# Tuning a nanobody against cysteine dioxygenase

The target was cysteine dioxygenase from *Angustibacter*.

Target sequence: MTLIASRPTTDDGRRLLTTHELALVVRRVASEPRRWRPHVSRAADAHEVQLSGPVGVEVWLRNWLPAQQQSLHDDGALAAFAVVEGTLTEVRDDDVLGSWATVLQAPAVRVAERGLAYGLRNDHGRPAVTIHAYAPGLSSRLSADAAREGLSTTA

Starting nanobody, numbered sequentially along the chain: DVQLQESGGGSVQAGGSLTLSCTASGLISSINNMGWYRQAPGKERELIATILSSGKTVYKDSVQGRFIITRDNTGDNTKSTVTLQMNRLKPEDTAVYYCNTALPDKVEDTWGQGTRVTVSS

Predicted starting complex, target first:
Amino acid sequence: MTLIASRPTTDDGRRLLTTHELALVVRRVASEPRRWRPHVSRAADAHEVQLSGPVGVEVWLRNWLPAQQQSLHDDGALAAFAVVEGTLTEVRDDDVLGSWATVLQAPAVRVAERGLAYGLRNDHGRPAVTIHAYAPGLSSRLSADAAREGLSTTA
Amino acid sequence: DVQLQESGGGSVQAGGSLTLSCTASGLISSINNMGWYRQAPGKERELIATILSSGKTVYKDSVQGRFIITRDNTGDNTKSTVTLQMNRLKPEDTAVYYCNTALPDKVEDTWGQGTRVTVSS
Repeated sequence: MTLIASRPTTDDGRRLLTTHELALVVRRVASEPRRWRPHVSRAADAHEVQLSGPVGVEVWLRNWLPAQQQSLHDDGALAAFAVVEGTLTEVRDDDVLGSWATVLQAPAVRVAERGLAYGLRNDHGRPAVTIHAYAPGLSSRLSADAAREGLSTTA
Repeated sequence: DVQLQESGGGSVQAGGSLTLSCTASGLISSINNMGWYRQAPGKERELIATILSSGKTVYKDSVQGRFIITRDNTGDNTKSTVTLQMNRLKPEDTAVYYCNTALPDKVEDTWGQGTRVTVSS
């Protein structure tokens, strides 16, 4: 077995990722349509699909029908995404600069550091598709948060 | 797996006040924000106020200074409640007000069923 050298680690020994590395994951997946195009859907209930990703990274495809939105929020984790089809409006909010919107078209790539507030909306009248990467993954964070609050997680 | 329930809507005269409440239940640790949108007749739904998990608040310009969003940090950890204190209400504030939240594993926000606010002149 070839040893993989890893400089930065988490408390449990996992490799620590940077926003740059997360953006590279997203760019790579986005550049390989065979990995995501079969999951593109116009169905009203087929919004997101988990894709294969590197260890420590959850990769998701998200389908955005017209008028769908994820309002301004902070993830609490590193996130990156690429627009691979269509157009979305990204909203960001900064304590000093206030709120602003940016129109994103394929192949735009964005990153969000821990605690950054952003939202996405499809106010452009056509379906859009994004590829997202999270480190640590969403399911890992949700399970830990639920345990801390005394709620059981469901399989 | 988050459900939202709004309350507090009703009718008031211009200059009056109302307090809207929204309680989230279910997997509340997944909530990244809680906020309020409104939709007036013939208009698109618009963001009014939101409070992020960090405690940061964001307001639509036309309500800033009149509306105050707060999160109840003193309740038990099985529910999360957000209130919208609406002061100096104007007839143009008449709308259906919707509580909403963004969840990290969902493309689309989760929405309440709405509560009507009517401000008469």

Every structure and binding outcome below is a prediction drawn from a modeled interface, not a measurement.

## Candidate 1: K106E

The binder was modified through K106E in CDR3, and its predicted affinity fell sharply. K106 had hydrogen-bonded through its backbone to target Q70, whereas the variant had no reliable placement. Glutamate keeps that backbone, so the reversed charge, near target E48, was a likelier cause.

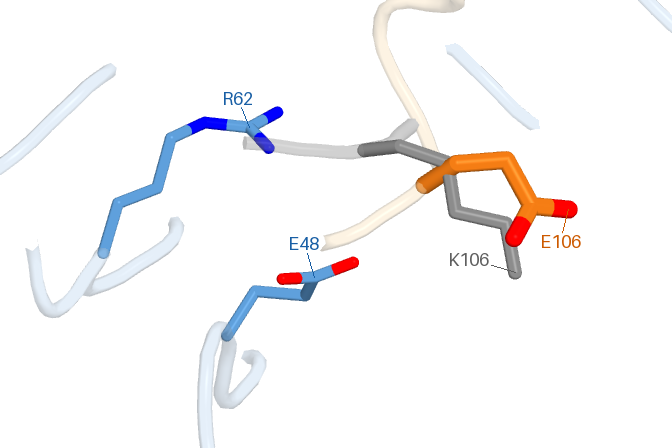
K106E overlaid on the earlier pose, with the old side chain gray, the new one orange and target E48 and R62 blue. The close-ups each come from a single predicted structure, whose polar contacts are dashed; only those that persist from model to model count as bonds in the text.

## Candidate 2: N32E

For the binder carrying N32E, predicted association was strongly disfavored relative to the starting design. N32 in CDR1 had rested against target H73, and no dependable complex emerged with glutamate. Repulsion from nearby target D74 and D75 may have been responsible.

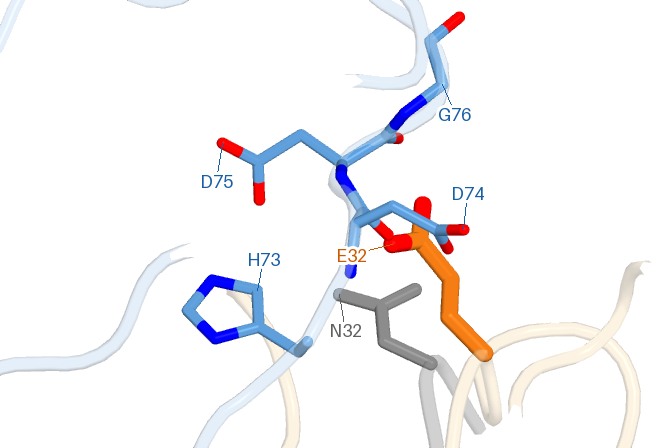
N32E overlaid on the earlier pose, beside target H73, D74 and D75.

## Candidate 3: S29L/S53T

With S29L/S53T, modeled association deteriorated greatly. S29 in CDR1 had contacted target D145 and E149, while S53 in CDR2 had hydrogen-bonded to target D74. The variant could not be placed with confidence, and the two effects could not be separated.

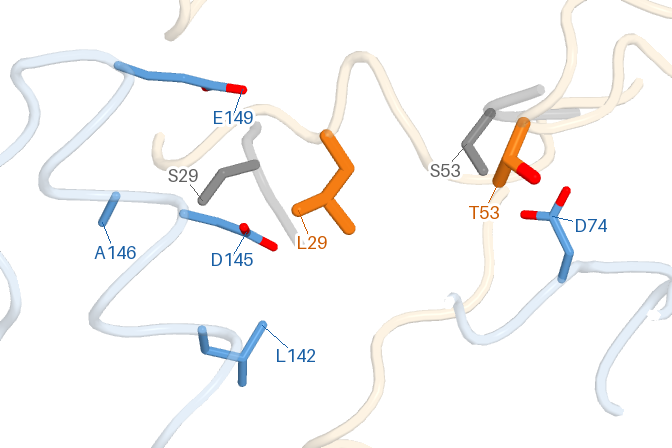
S29L/S53T overlaid on the earlier pose, near target D74, D145 and E149.

## Candidate 4: N33G/D109Y

N33G/D109Y was predicted to diminish affinity severely. N33 in CDR1 had hydrogen-bonded to target S71 and the L72 backbone, and D109 in CDR3 to target Q69 and S71. No convincing pose remained. Either removing the amide or replacing the compact carboxylate with a ring could have disrupted this network.

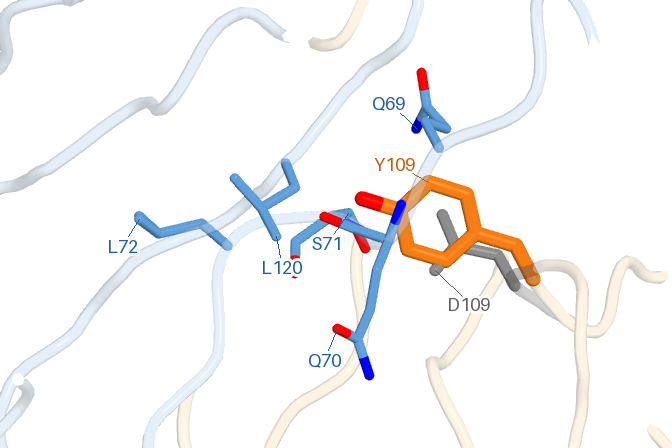
D109Y overlaid on the earlier pose, along target Q69 to L72.

## Candidate 5: S53G/D109N

With S53G/D109N in place, predicted binding fell steeply, and the pose became uncertain. Glycine removed the hydroxyl that had bonded to target D74. Asparagine kept the shape of D109 but altered its charge and hydrogen bonding beside target Q69 and S71. Neither change was tested alone.

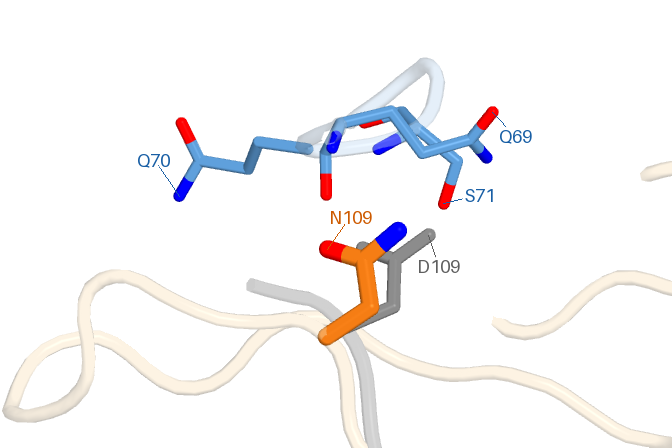
D109N overlaid on the earlier pose, with target Q69, Q70 and S71.

## Candidate 6: S53K

The next change was S53K, and predicted affinity held steady. The hydrogen bond to target D74 gave way to a glancing contact with target D145, suggesting that the bond was dispensable. The change was not kept.

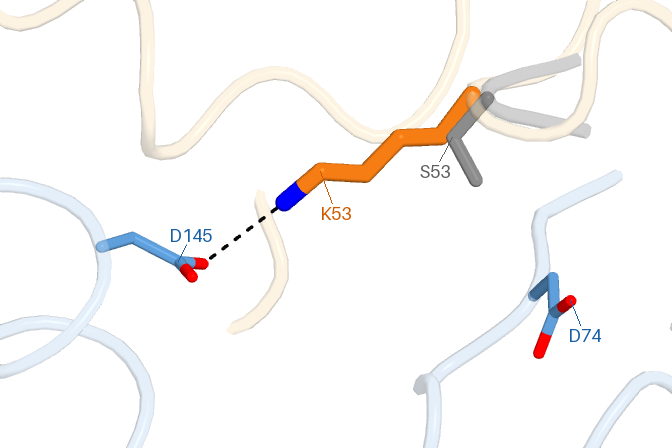
S53K with target D74 and D145.

## Candidate 7: N100K

For the N100K binder, computed association was far less favorable than for the starting design. N100 in CDR3 had hydrogen-bonded to target S71, and lysine left no trustworthy pose. A long, charged side chain probably fitted poorly where a short amide had served.

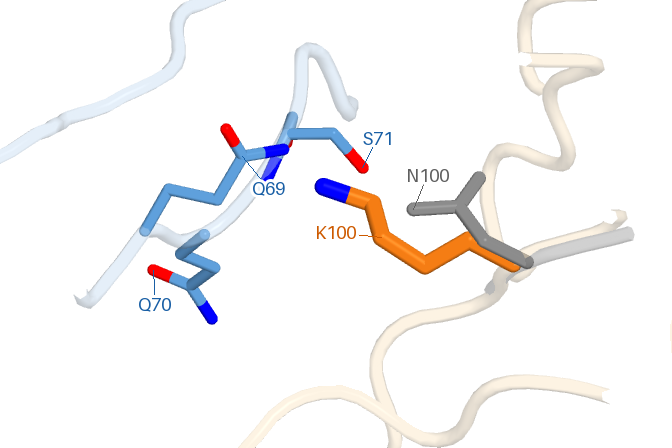
N100K overlaid on the earlier pose, beside target Q69 to S71.

## Candidate 8: D105Y

With D105Y, predicted association improved. In CDR3, aspartate had leaned on target L142, whereas tyrosine also reached target W60 and L138. An aromatic ring plausibly suited this hydrophobic patch better than a carboxylate, which is costly to bury. Elsewhere, binder Y37 gained a hydrogen bond to target S71 as binder N33 lost one. This became the best design so far.

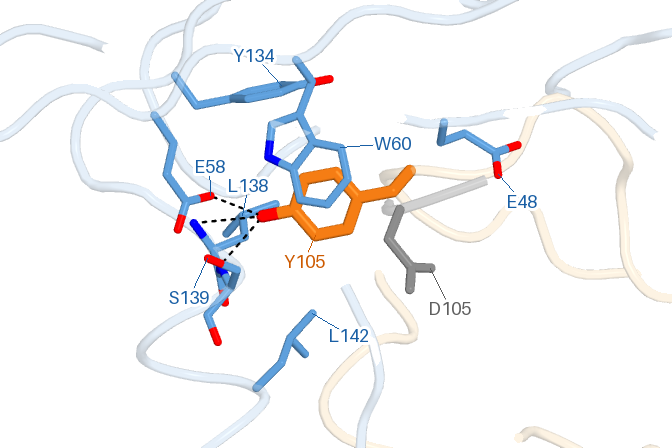
D105Y among target W60, Y134, L138 and L142.

## Candidate 9: S29Y

S29Y seemed to leave predicted affinity intact. In the best design so far, S29 hydrogen-bonded to target D145 and, through its own backbone, to target R141. Tyrosine only grazed D145, but binder N33 gained a bond to the target D74 backbone, perhaps compensating. Serine was retained.

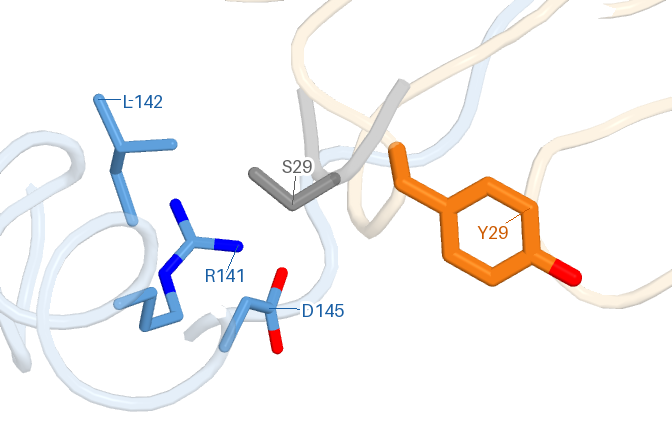
S29Y with target R141, L142 and D145.

## Candidate 10: T50H

With T50H in CDR2, modeled binding stayed level. Threonine had only brushed target L72, whereas histidine hydrogen-bonded to its backbone. Binder N33 also gained a bond to the target D74 backbone, while binder S53 lost its bond to D74. The exchanges apparently balanced, and T50 stayed.

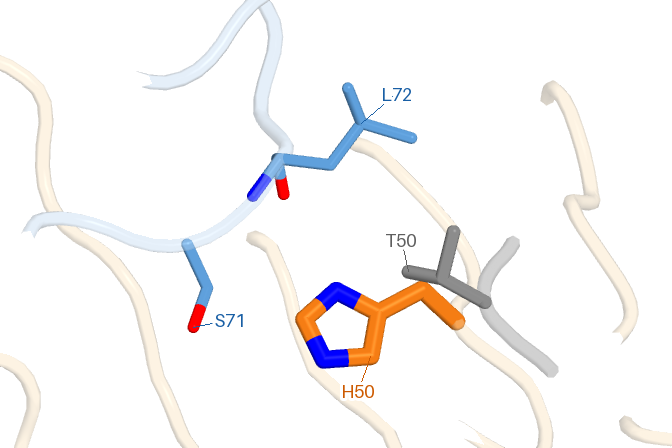
T50H beside target S71 and L72.

## Candidate 11: S54T

The binder was altered through S54T in CDR2, and its expected affinity held steady. Serine had made marginal contact with target D74, and threonine found no lasting partner, so little seemed to be at stake. The change was set aside.

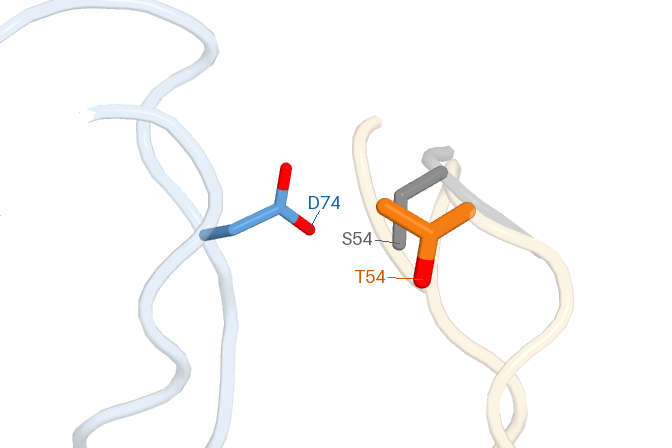
S54T near target D74.

## Candidate 12: S29F

For the binder carrying S29F, predicted association was heavily disfavored relative to the best design so far. Serine had bonded to target R141 and D145, whereas phenylalanine gave no credible complex. Since the similarly bulky tyrosine was tolerated, neither size nor the contacts explained this result.

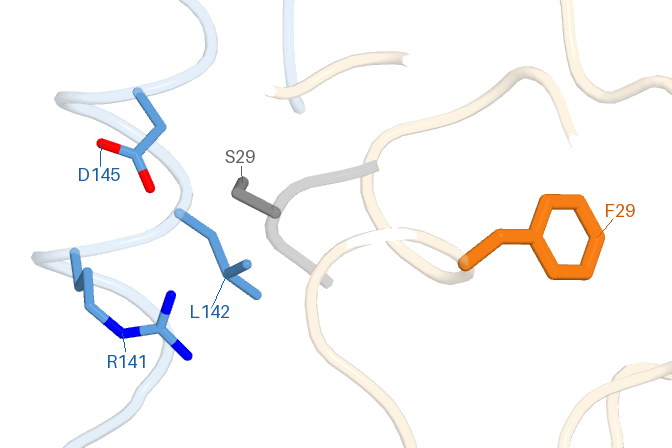
S29F overlaid on the earlier pose, near target R141, L142 and D145.

## Candidate 13: Y105S

With Y105S, computed association deteriorated. Serine gave up the packing against target W60, L138 and L142 and only skimmed target E48 and R62. Both aspartate and serine had now fared worse than tyrosine, supporting the inference that the ring usefully filled this patch. Y105 was kept.

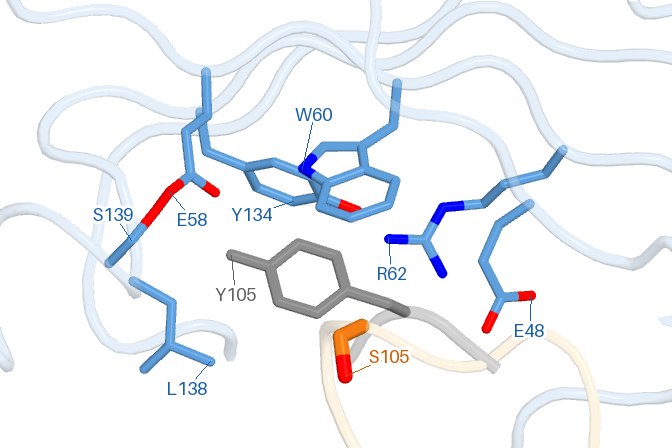
Y105S with target E48, W60, R62 and L138.

## Candidate 14: A102Y

A102Y in CDR3 was predicted to diminish affinity. Alanine had nestled against target Q70, S71 and H73. Tyrosine lost the S71 contact and the pose shifted, breaking hydrogen bonds from binder Y37 to target S71 and from the binder L103 backbone to target Q70. The site probably lacked room for a ring, and alanine stayed.

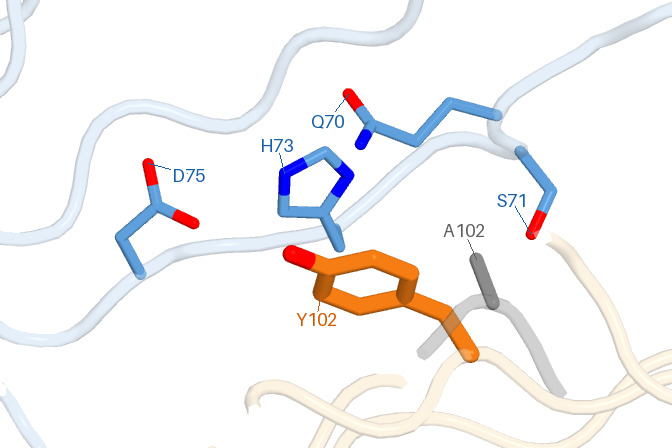
A102Y beside target Q70, S71 and H73.

## Candidate 15: V107S

With V107S in place, predicted binding rose greatly. This CDR3 valine had lain against target R62, W64 and Q68, its backbone bonded to target E48. Serine kept the W64 contact, hydrogen-bonded to the target N63 backbone and paired backbone to backbone with target Q69. Binder E108 and D109 also gained contacts with Q69. A small hydroxyl-bearing side chain may have let the loop settle closer to the target strands. The change was carried forward alongside D105Y.

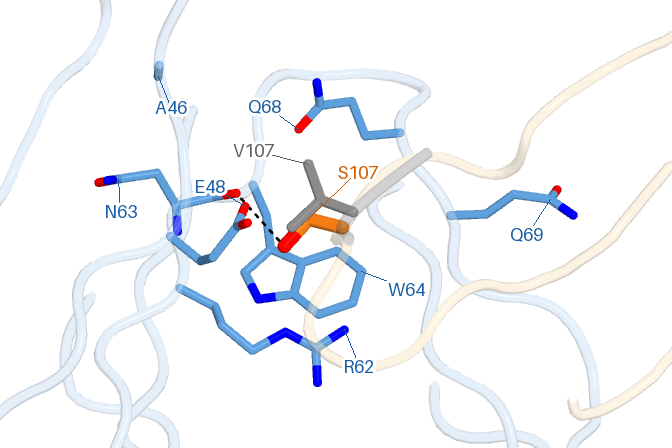
V107S with target R62, N63, W64 and Q69.

## Candidate 16: D109G

The binder was next modified through D109G, and its predicted affinity plunged. Aspartate had fitted along target Q69 to S71, hydrogen-bonding to both ends of that stretch. Glycine left no reliable pose and was rejected. This single change pointed to D109 as an anchor, consistent with both earlier pairs that replaced it.

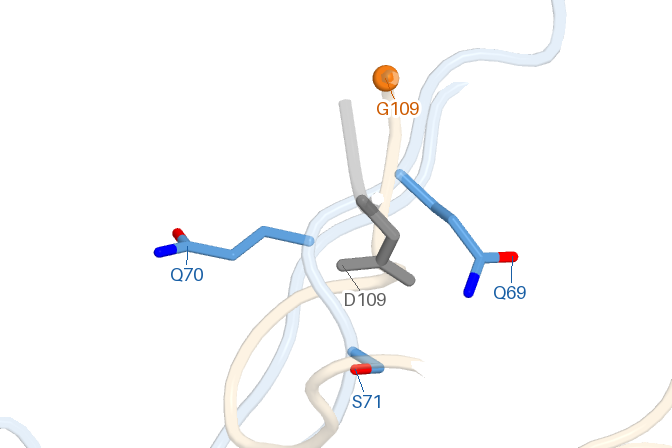
D109G overlaid on the earlier pose, with target Q69, Q70 and S71.

## Candidate 17: N33S/L103H

For the binder carrying N33S/L103H, modeled association was favored over the best design so far. S33 kept the bond to the target L72 backbone and traded a bond with target S71 for packing against target H73. H103 in CDR3, like leucine, bonded through its backbone to target Q70. Binder N32, Y37 and L52 gained contacts with target H73, S71 and A117, respectively. Both changes were kept, and neither could be credited alone.

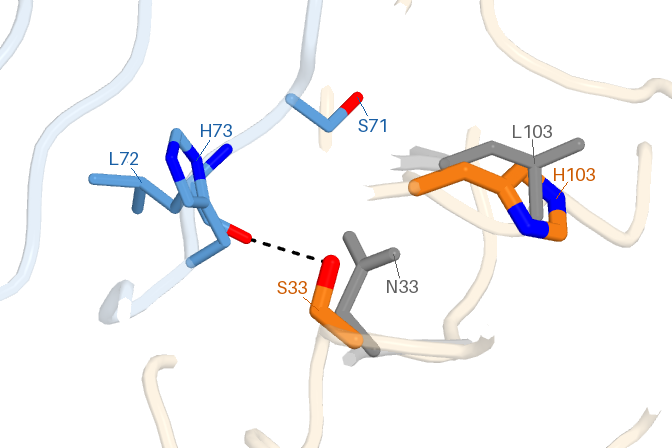
N33S/L103H with target S71, L72 and H73.

## Candidate 18: S107D

With S107D, predicted association deteriorated sharply. Serine's contacts with target N63, W64 and Q69 gave way to a carboxylate close to target E48. Binder Y105 also lost hydrogen bonds to target R62 and S139. Repulsion between like charges probably unsettled the loop, and serine was retained.

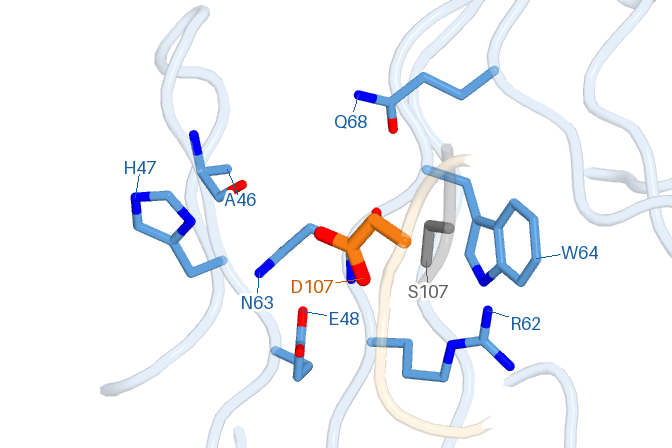
S107D near target E48, N63 and W64.

## What the target favors

The best design overall was candidate 17, carrying N33S/L103H/D105Y/V107S. It was predicted to bind far better than the starting nanobody.

Final sequence: DVQLQESGGGSVQAGGSLTLSCTASGLISSINSMGWYRQAPGKERELIATILSSGKTVYKDSVQGRFIITRDNTGDNTKSTVTLQMNRLKPEDTAVYYCNTAHPYKSEDTWGQGTRVTVSS

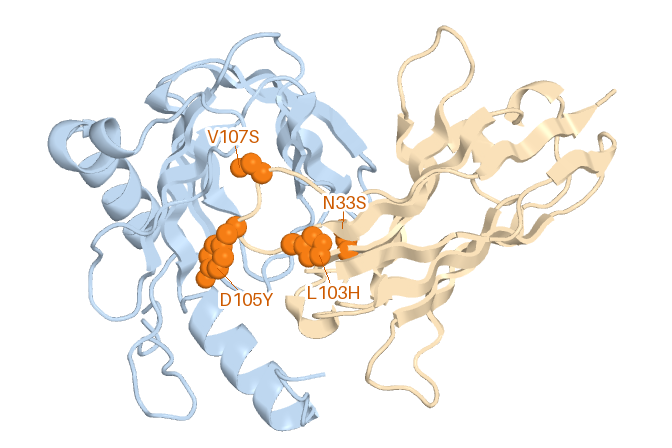
The final complex, with the target pale blue, the binder pale orange and side chains that differ from the start as orange spheres.

The predictions favored an interface carried mainly by CDR3. Along target Q69 to H73, they preferred aspartate at binder position 109, a short amide at 100 and a small residue at 102, supported by framework Y37 and the S33/H103 pair. Position 105 did best with tyrosine against target W60 and L138, and position 107 with a small, neutral serine able to bond to the target backbone. In the final model, binder K106 formed a salt bridge with target E48, as did the untested K56 with target D93 and D95.

The models argued against acidic residues at binder positions 32, 106 and 107, all near target carboxylates, and against lysine at 100, a ring at 102 or the loss of D109. Single changes at 50, 53 and 54 were tolerated without benefit, while position 29 responded too unevenly to support a rule.